Mutating a nanobody against an Mrr domain protein

The target is a restriction endonuclease type IV Mrr domain-containing protein from unclassified Thermoplasmatales.

Target sequence: MYPFYQESELINPVSEYFKDKGYKVRYEIRIGFCRADIVAFKDEKTTAVELKLRDWKKAIVQAKNYQLGTNYVYIAIPLSRVYNFLRKAEHYIKNEGIGLLIINEKTLKVNKYINAKHSKKQIGNISFDAVNKKMFKPSKYKFL

Starting nanobody, numbered sequentially along the chain: EVQLVESGGGLVQAGGSLRLSCVASGITVSDSNLAWYRQPPGNERDWVATILVDLIRYADSVKGRFTVSRDNAKNTLYLQMNSLEPEDTATYYCWDNDDDIWGQGTLVTVSS

Folding the sequences together gives this model.
């Protein structure tokens, strides 16, 4: 079993999870002062996802910011890291209404472990047609 | 289509034991996020236990008395309930979190 080494490795499993449920997805979407790794859209329902390998405190700060612009917010972490994350962060994310997705490194199956609550601090709702379609580029070819 | 069917409920004396079964179809029990909930008469559903792969969690009120297990060949989730108390009287449900599918429930009555 090999752990994930980069957060970018979580993109495809989480994207497929939402697509299999009928969502459309966008990547690297600005919400407030941060960029959400994934935003999933189905009808009028919006869900932001922060992908995280480390630094659960930073993940929570980012997730709370996304709650201003989407109906639901999840943090997604690998199964191999979930015990430590829950021990440290479970109380905080439940109190904020932030959900948790778990990615199995061996099977790439994604499970919803903590259900997100509809944001009570939402001041807008990000739109599928209005969001920037950002393409990921290899870093060795990027000069600015 | 996901379906969950609970069974094994009944009347049992305080201090007794009972094993509940949840037979699943449309999902694979071994890699699904499944839970047991219970609804005492006249109350809301309370979380009892969750299982996802080897991640197993219990409510404080049942720790040490209840055990979740699986039989992957039968695609079945179990809840072994020991040292039952009258406060354990409830309808017990299994739940598929990812699909938000509930079983029909099985009634457990614990007499004093």
């Amino acid at each position: 079993m090999y752990p994930f080494y980069q957060e970018s490795e979580l993109i495809n499993p989480v994207s497929e999870y939402f697509k299999d449920k009928g969502y459309k997805v966008r990547y690297e979407i600005r919400i407030g002062f941060c960029r959400a790794d994934i935003v999933a859209f189905k009808d009028e329902k919006t869900t932001a996802v922060e992908l995280k390998l480390r630094d659960w405190k930073k993940a929570i700060v980012q997730a709370k910011n996304y709650q201003l612009g989407t109906n639901y917010v999840y943090i997604a972490i690998p199964l191999s890291r979930v015990y430590n994350f829950l021990r440290k962060a479970e109380h905080y994310i439940k109190n904020e209404g932030i959900g948790l997705l778990i990615i199995n490194e061996k099977t790439l199956k994604v499970n919803k472990y903590i259900n997100a609550k509809h944001s009570k601090k939402q001041i807008g709702n990000i739109s599928f047609d209005a969001v920037n379609k950002k393409m990921f580029k290899p870093s060795k070819y990027k000069f600015l | 289509e996901v379906q969950l069917v609970e069974s094994g409920g009944g009347l049992v004396q305080a201090g007794g034991s009972l094993r509940l079964s949840c037979v699943a179809s449309g999902i694979t029990v071994s890699d699904s996020n499944l839970a047991w909930y219970r609804q005492p008469p006249g109350n809301e559903r309370d979380w009892v236990a969750t299982i996802l792969v080897d991640l197993i969690r219990y409510a404080d009120s049942v720790k040490g008395r209840f055990t979740v297990s699986r039989d992957n060949a039968k695609n079945t989730l179990y809840l072994q309930m020991n040292s039952l108390e009258p406060e354990d009287t409830a309808t017990y449900y299994c739940w598929d979190n990812d699909d938000d599918i509930w079983g029909q429930g099985t009634l457990v009555t614990v007499s004093s």

All structures here are computed, and each mutation's effect is inferred from how favorably its modelled interface is rated, not from measurement.

What does L55V do to the starting design, the first parent? The nanobody's L55, in CDR2, rests against the target's V82 and Y113. The mutation is predicted to destabilize the complex, and the variant has no reliable pose. Valine is still hydrophobic, but it is shorter and branches close to the backbone, so it probably cannot reach as far into this patch.

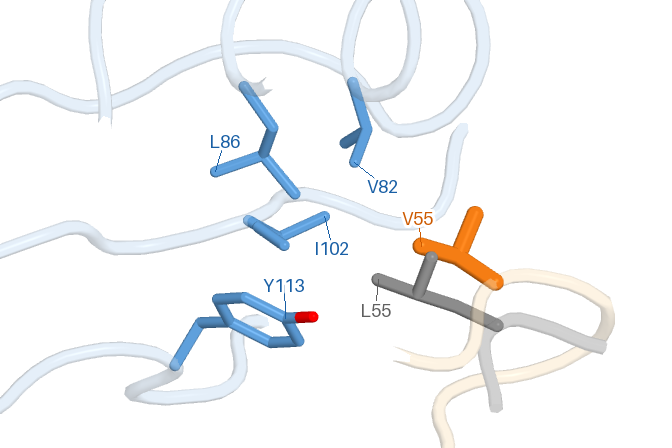
L55V beside target V82, L86, I102 and Y113, with the old side chain in gray, the new one in orange and the target's residues in blue. These views use one predicted model apiece and draw its polar contacts as dashes; the text goes by what most predictions agree on, which may be fewer bonds.

How does T50I fare? T50, also in CDR2, lies against the target's Y113. This variant is expected to be a weaker binder, and its placement on the target is uncertain. Isoleucine replaces threonine's hydroxyl with a larger hydrocarbon group, which may suit the space beside the tyrosine less well than something small and polar.

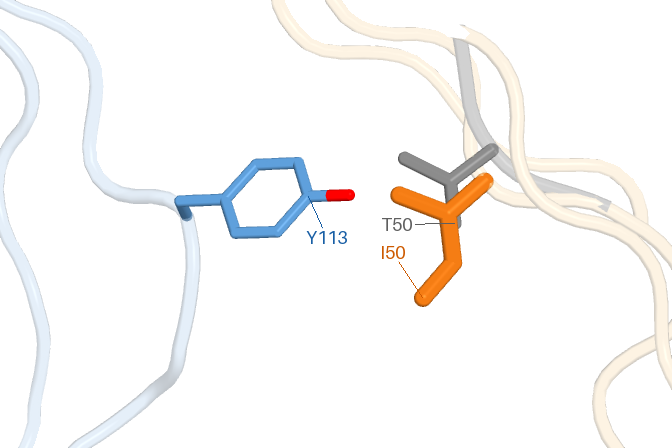
T50I, laid onto the parent's pose, beside target Y113.

What happens with S32W? In CDR1, S32 only grazes the target's K109 and N111. Predicted binding is reduced, with no trustworthy arrangement of the two proteins. Light contact need not mean spare room, and tryptophan may be too large to sit so near the target's strand.

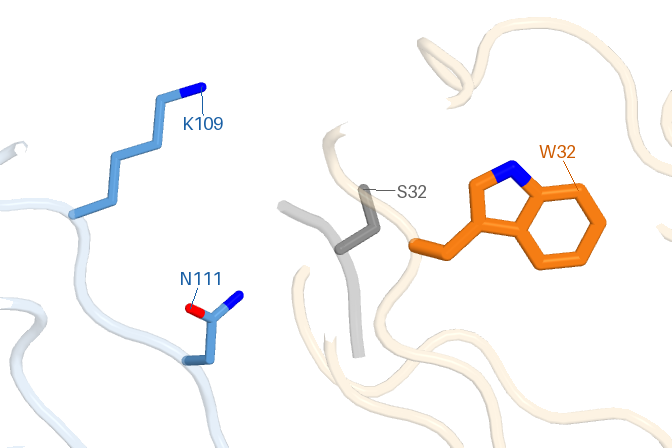
S32W with target K109 and N111.

What about S32E, N33G and L55F together? Next to the lightly engaged S32, the nanobody's N33 leans on target N111 and hydrogen bonds to the backbone of K112, while L55 touches V82 and Y113. The variant comes out behind in the prediction and finds no definite pose. Glycine removes the side chain at 33 and could loosen CDR1, but the loss cannot be assigned to any one mutation.

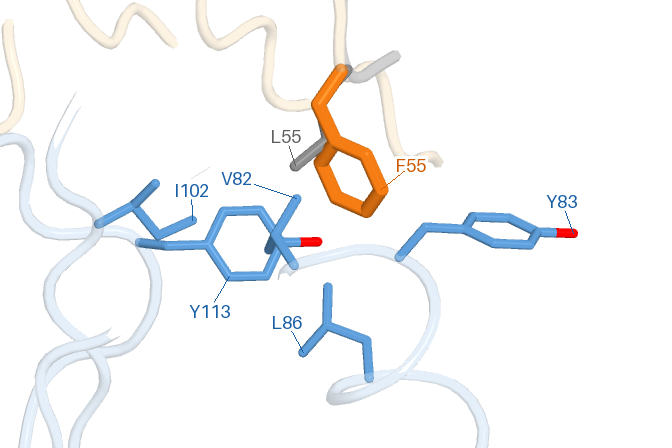
L55F with target V82, Y83, L86, I102 and Y113.

What is the effect of D98Y? D98, in CDR3, hydrogen bonds through its backbone to the target's K21, touches and hydrogen bonds to N111, and also bonds to the backbone of K112. The variant is a poorer predicted binder, and the model cannot place it with assurance. A bulky, neutral ring is probably a poor substitute for a carboxylate in this polar, lysine-flanked site.

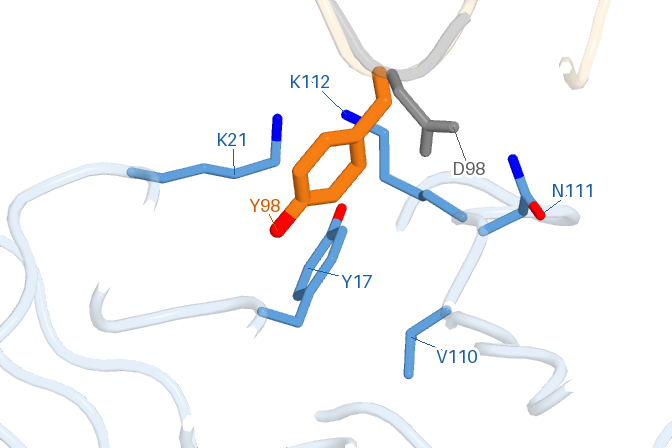
D98Y, laid onto the parent's pose, with target Y17, K21, N111 and K112.

How do N33L, T50D and D98E work in combination? In the parent, N33 and D98 both engage the target's N111 and the K112 backbone, D98 also bonds to K21, and T50 touches Y113. Predicted binding is greatly improved, and this variant becomes the parent.

L33 now makes a backbone hydrogen bond to target N111 and lies against Y113. D50 keeps the contact with Y113 and adds a hydrogen bond to it. E98 retains the bond to the K112 backbone, forms a salt bridge with K21, and both touches and hydrogen bonds to Y17. The nanobody's unchanged N97 also picks up a hydrogen bond to target N115. Glutamate's extra carbon plausibly brings its charge within reach of the helix bearing Y17 and K21, though the three mutations have to share the credit.

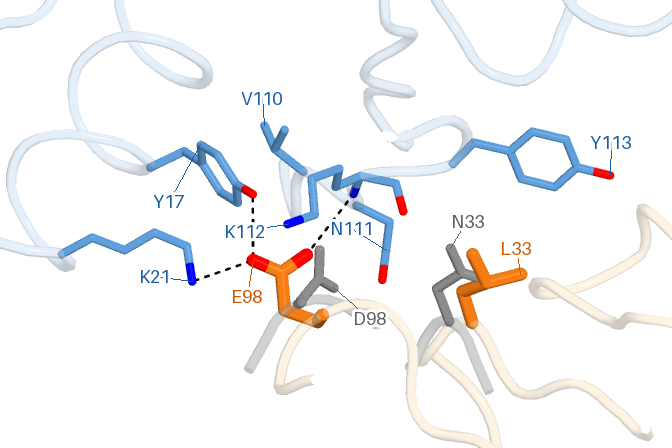
D98E and N33L with target Y17, K21, N111, K112 and Y113.

What do L52F, R57E and N97D do to this new parent? In CDR2, L52 sits against the target's I102 and N111, and R57 forms a salt bridge with E90. In CDR3, N97 hydrogen bonds to N115 and the K112 backbone. The set is predicted to destabilize the complex severely, leaving no dependable pose. Each mutation is a suspect: F52 adds bulk, E57 would face a target residue of the same charge, and D97 lacks the side-chain hydrogen bond donor of asparagine.

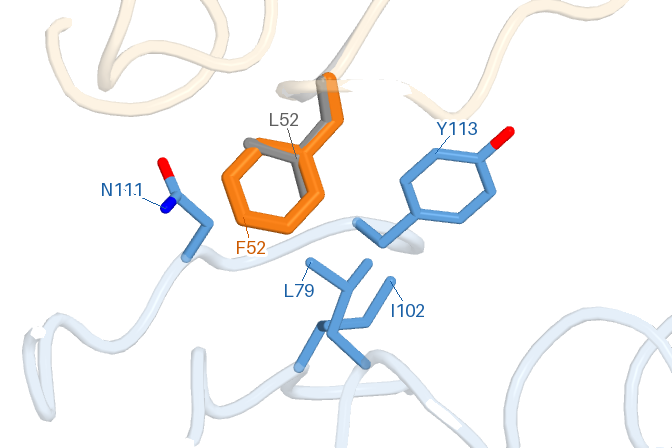
L52F, laid onto the parent's pose, with target L79, I102, N111 and Y113.

And L52Y by itself? This alters only the leucine that meets target I102 and N111. The variant is expected to be a much weaker binder, and its position on the target is unresolved. The site seems to fit leucine closely, so a long, rigid ring may crowd it or bury a hydroxyl without a partner.

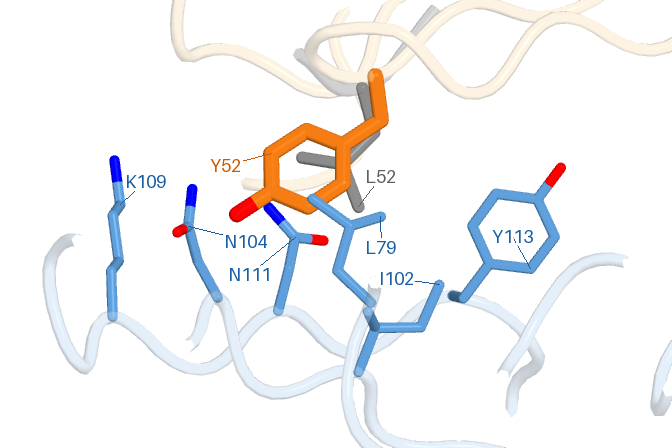
L52Y with target L79, I102, N104, K109, N111 and Y113.

How does L52R compare with the parent? Here arginine replaces the same leucine against target I102 and N111. It comes out far behind in the prediction, with no convincing pose. Arginine is flexible, but it would put a positive charge on a partly hydrophobic surface near the target's K109. Together with the tyrosine result, this suggests that position 52 wants a compact, nonpolar side chain.

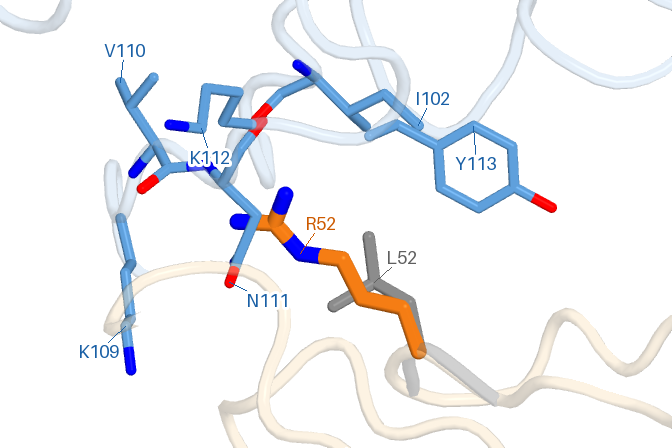
L52R, laid onto the parent's pose, with target I102, K109, N111 and Y113.

What comes of D31L, L52I and L55I? D31, in CDR1, lies against the target's K109, forms a salt bridge with it, and makes backbone hydrogen bonds to K109 and N111. L52 touches I102 and N111, and L55 touches V82 and Y113. The variant is a far poorer predicted binder, and no clear binding mode emerges. Leucine at 31 cannot form the salt bridge, and both isoleucines move a branch closer to the backbone. Lost charge, altered shape or both could be responsible.

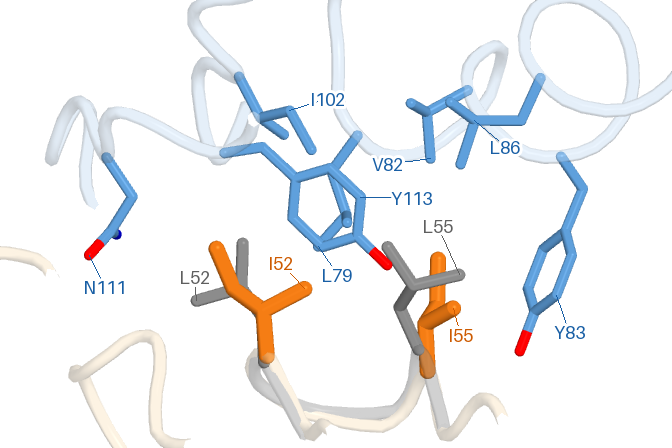
L55I and L52I, laid onto the parent's pose, with target L79, V82, I102, N111 and Y113.

What does L55F do on its own? The parent's L55 contacts the target's V82 and Y113. The mutation is predicted to stabilize the complex and is carried forward. F55 keeps those contacts and extends to Y83 and L86, while the nanobody's L52 gains contact with target L79. The ring appears to fill the hydrophobic patch between the target's helix and strand more fully, consistent with the setback from the smaller valine. L55F also appeared in the unfavorable set with S32E and N33G, so those companions, or the earlier parent, probably explain that result.

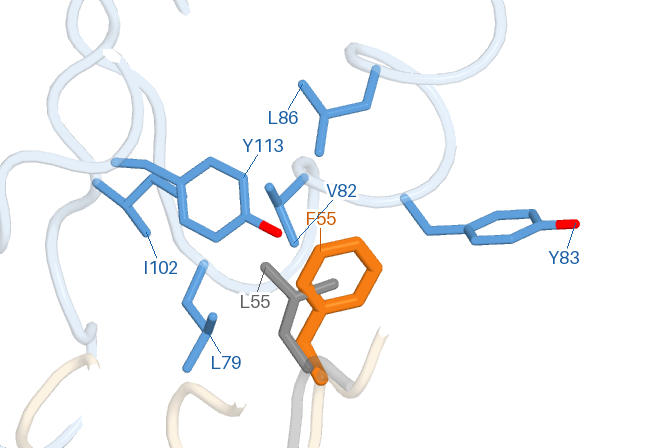
L55F with target L79, V82, Y83, L86, I102 and Y113.

What if S32N and L33M are combined with F55L? In the current parent, S32 hydrogen bonds to target K109, L33 bonds through its backbone to N111 and touches Y113, and F55 covers V82, Y83, L86 and Y113. Predicted binding is essentially unchanged, so the parent stays.

N32 and M33 reproduce the contacts of the residues they replace. L55 gives up target Y83 and L86, and L52 loses L79, but both L52 and R57 now settle against Y113. That extra packing may offset the loss of the ring, although the individual effects cannot be separated.

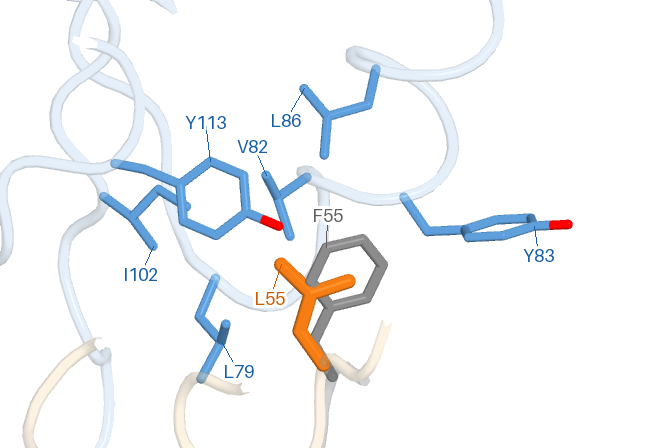
F55L with target L79, V82, Y83, L86, I102 and Y113.

Does S30E make a difference? S30, in CDR1, has no consistent contact with the target. The variant comes out about level in the prediction and is not kept. E30 finds no steady partner either, so the added charge probably just faces solvent.

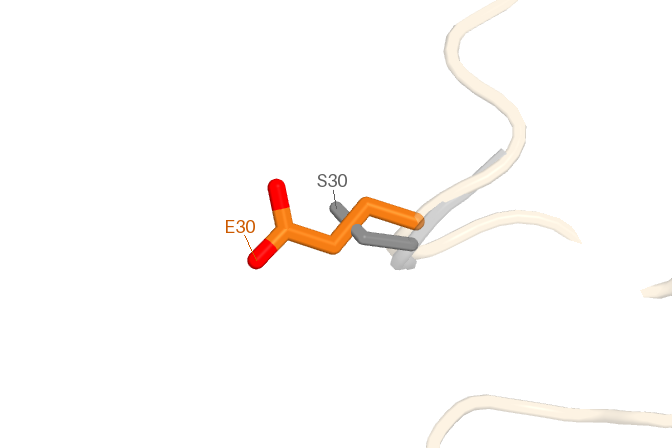
S30E, with no target residue close enough to be drawn.

Where do D31S, F55L and E98D lead? D31 pairs with the target's K109 and makes a backbone bond to N111. F55 lies on V82, Y83, L86 and Y113, and E98 engages Y17, K21 and the K112 backbone. Predicted binding is sharply reduced, and the variant has no credible pose. F55L was tolerated alongside other mutations, which casts suspicion on removing the charge at 31 and shortening the side chain at 98. Both threaten salt bridges to target lysines, but neither is tested alone here.

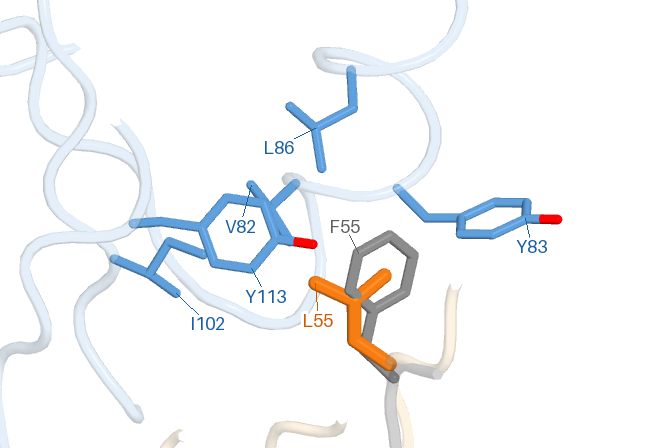
F55L with target V82, Y83, L86, I102 and Y113.

What is the result of V53W? V53, in CDR2, touches the target's L79. The variant is expected to be a weaker binder. W53 lies across target I102, N104, K109, V110 and N111, and F55 now touches L79. However, the hydrogen bond from S32 to K109, the backbone bond from L33 to N111 and the contact between L52 and L79 all disappear. The large ring seems to win its contacts by pushing CDR1 away from the target's strand, so touching more residues need not make a better interface.

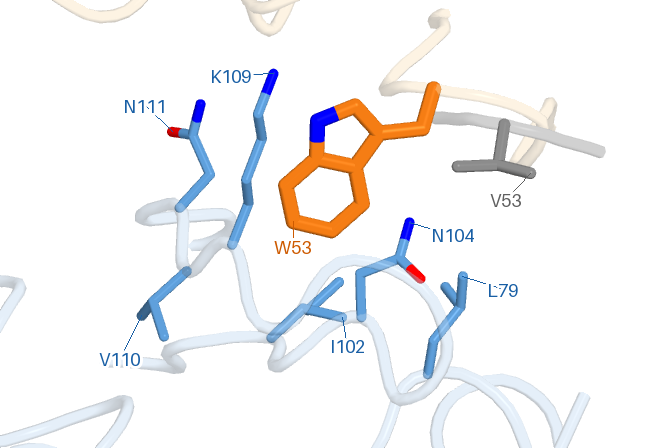
V53W with target L79, I102, N104, K109, V110 and N111.

What happens when S30E, L33Y and D100E are made together? Neither S30 nor the CDR3 residue D100 touches the target consistently, while L33 makes a backbone bond to N111 and rests on Y113. The variant is a better predicted binder and replaces the parent.

Y33 keeps the backbone bond and lies against both N111 and Y113 of the target. E100 reaches K112 to form a salt bridge, and the nanobody's R57 gains contact with Y113. E30 still has no steady partner and made little difference alone, so the gain probably comes from the broader ring at 33, the longer acid at 100, or both.

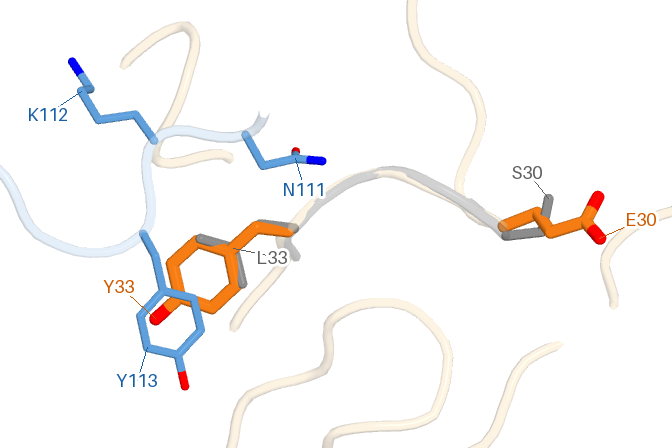
L33Y and S30E with target N111, K112 and Y113.

This last variant is the best design overall. It carries S30E, N33Y, T50D, L55F, D98E and D100E, comes out far ahead of the starting nanobody in the prediction, and has a confidently modelled interface.

Final sequence: EVQLVESGGGLVQAGGSLRLSCVASGITVEDSYLAWYRQPPGNERDWVADILVDFIRYADSVKGRFTVSRDNAKNTLYLQMNSLEPEDTATYYCWDNEDEIWGQGTLVTVSS

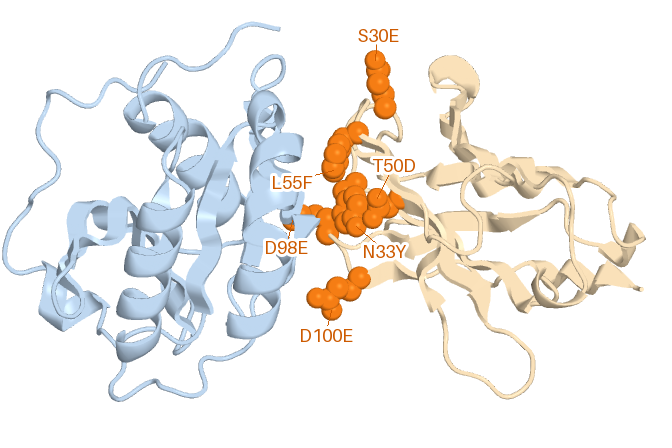
The final complex, with the target in pale blue, the nanobody in pale orange and the side chains that differ from the start as orange spheres.

So what does this target want from a binder? The predictions favor a hydrophobic CDR2 over the target's L79, V82, Y83, L86, I102 and Y113, with leucine at 52, a small valine at 53 and phenylalanine at 55. Target Y113 is a hub, met by the nanobody's Y33, L52, F55 and R57. Position 33 accepts leucine, methionine or tyrosine, each making a backbone bond to target N111. Aspartate is retained at 50, though its contact with Y113 is not evident in the final model.

Around this core, the predictions favor acids that can reach the target's lysines: D31 for K109, E98 for K21 and nearby Y17, and E100 for K112. The nanobody's R57 pairs with target E90, despite lying close to the like-charged K94. Small polar residues supply further hydrogen bonds, from S32 to target K109 and from N97 to N115 and the K112 backbone, while position 30 seems to matter little.

The predictions disfavor tryptophan at 32 or 53, isoleucine at 50, tyrosine or arginine at 52, valine at 55 and tyrosine at 98. Removing the charge at 31 or reversing it at 57 also looks risky, though that evidence comes only from combined mutations.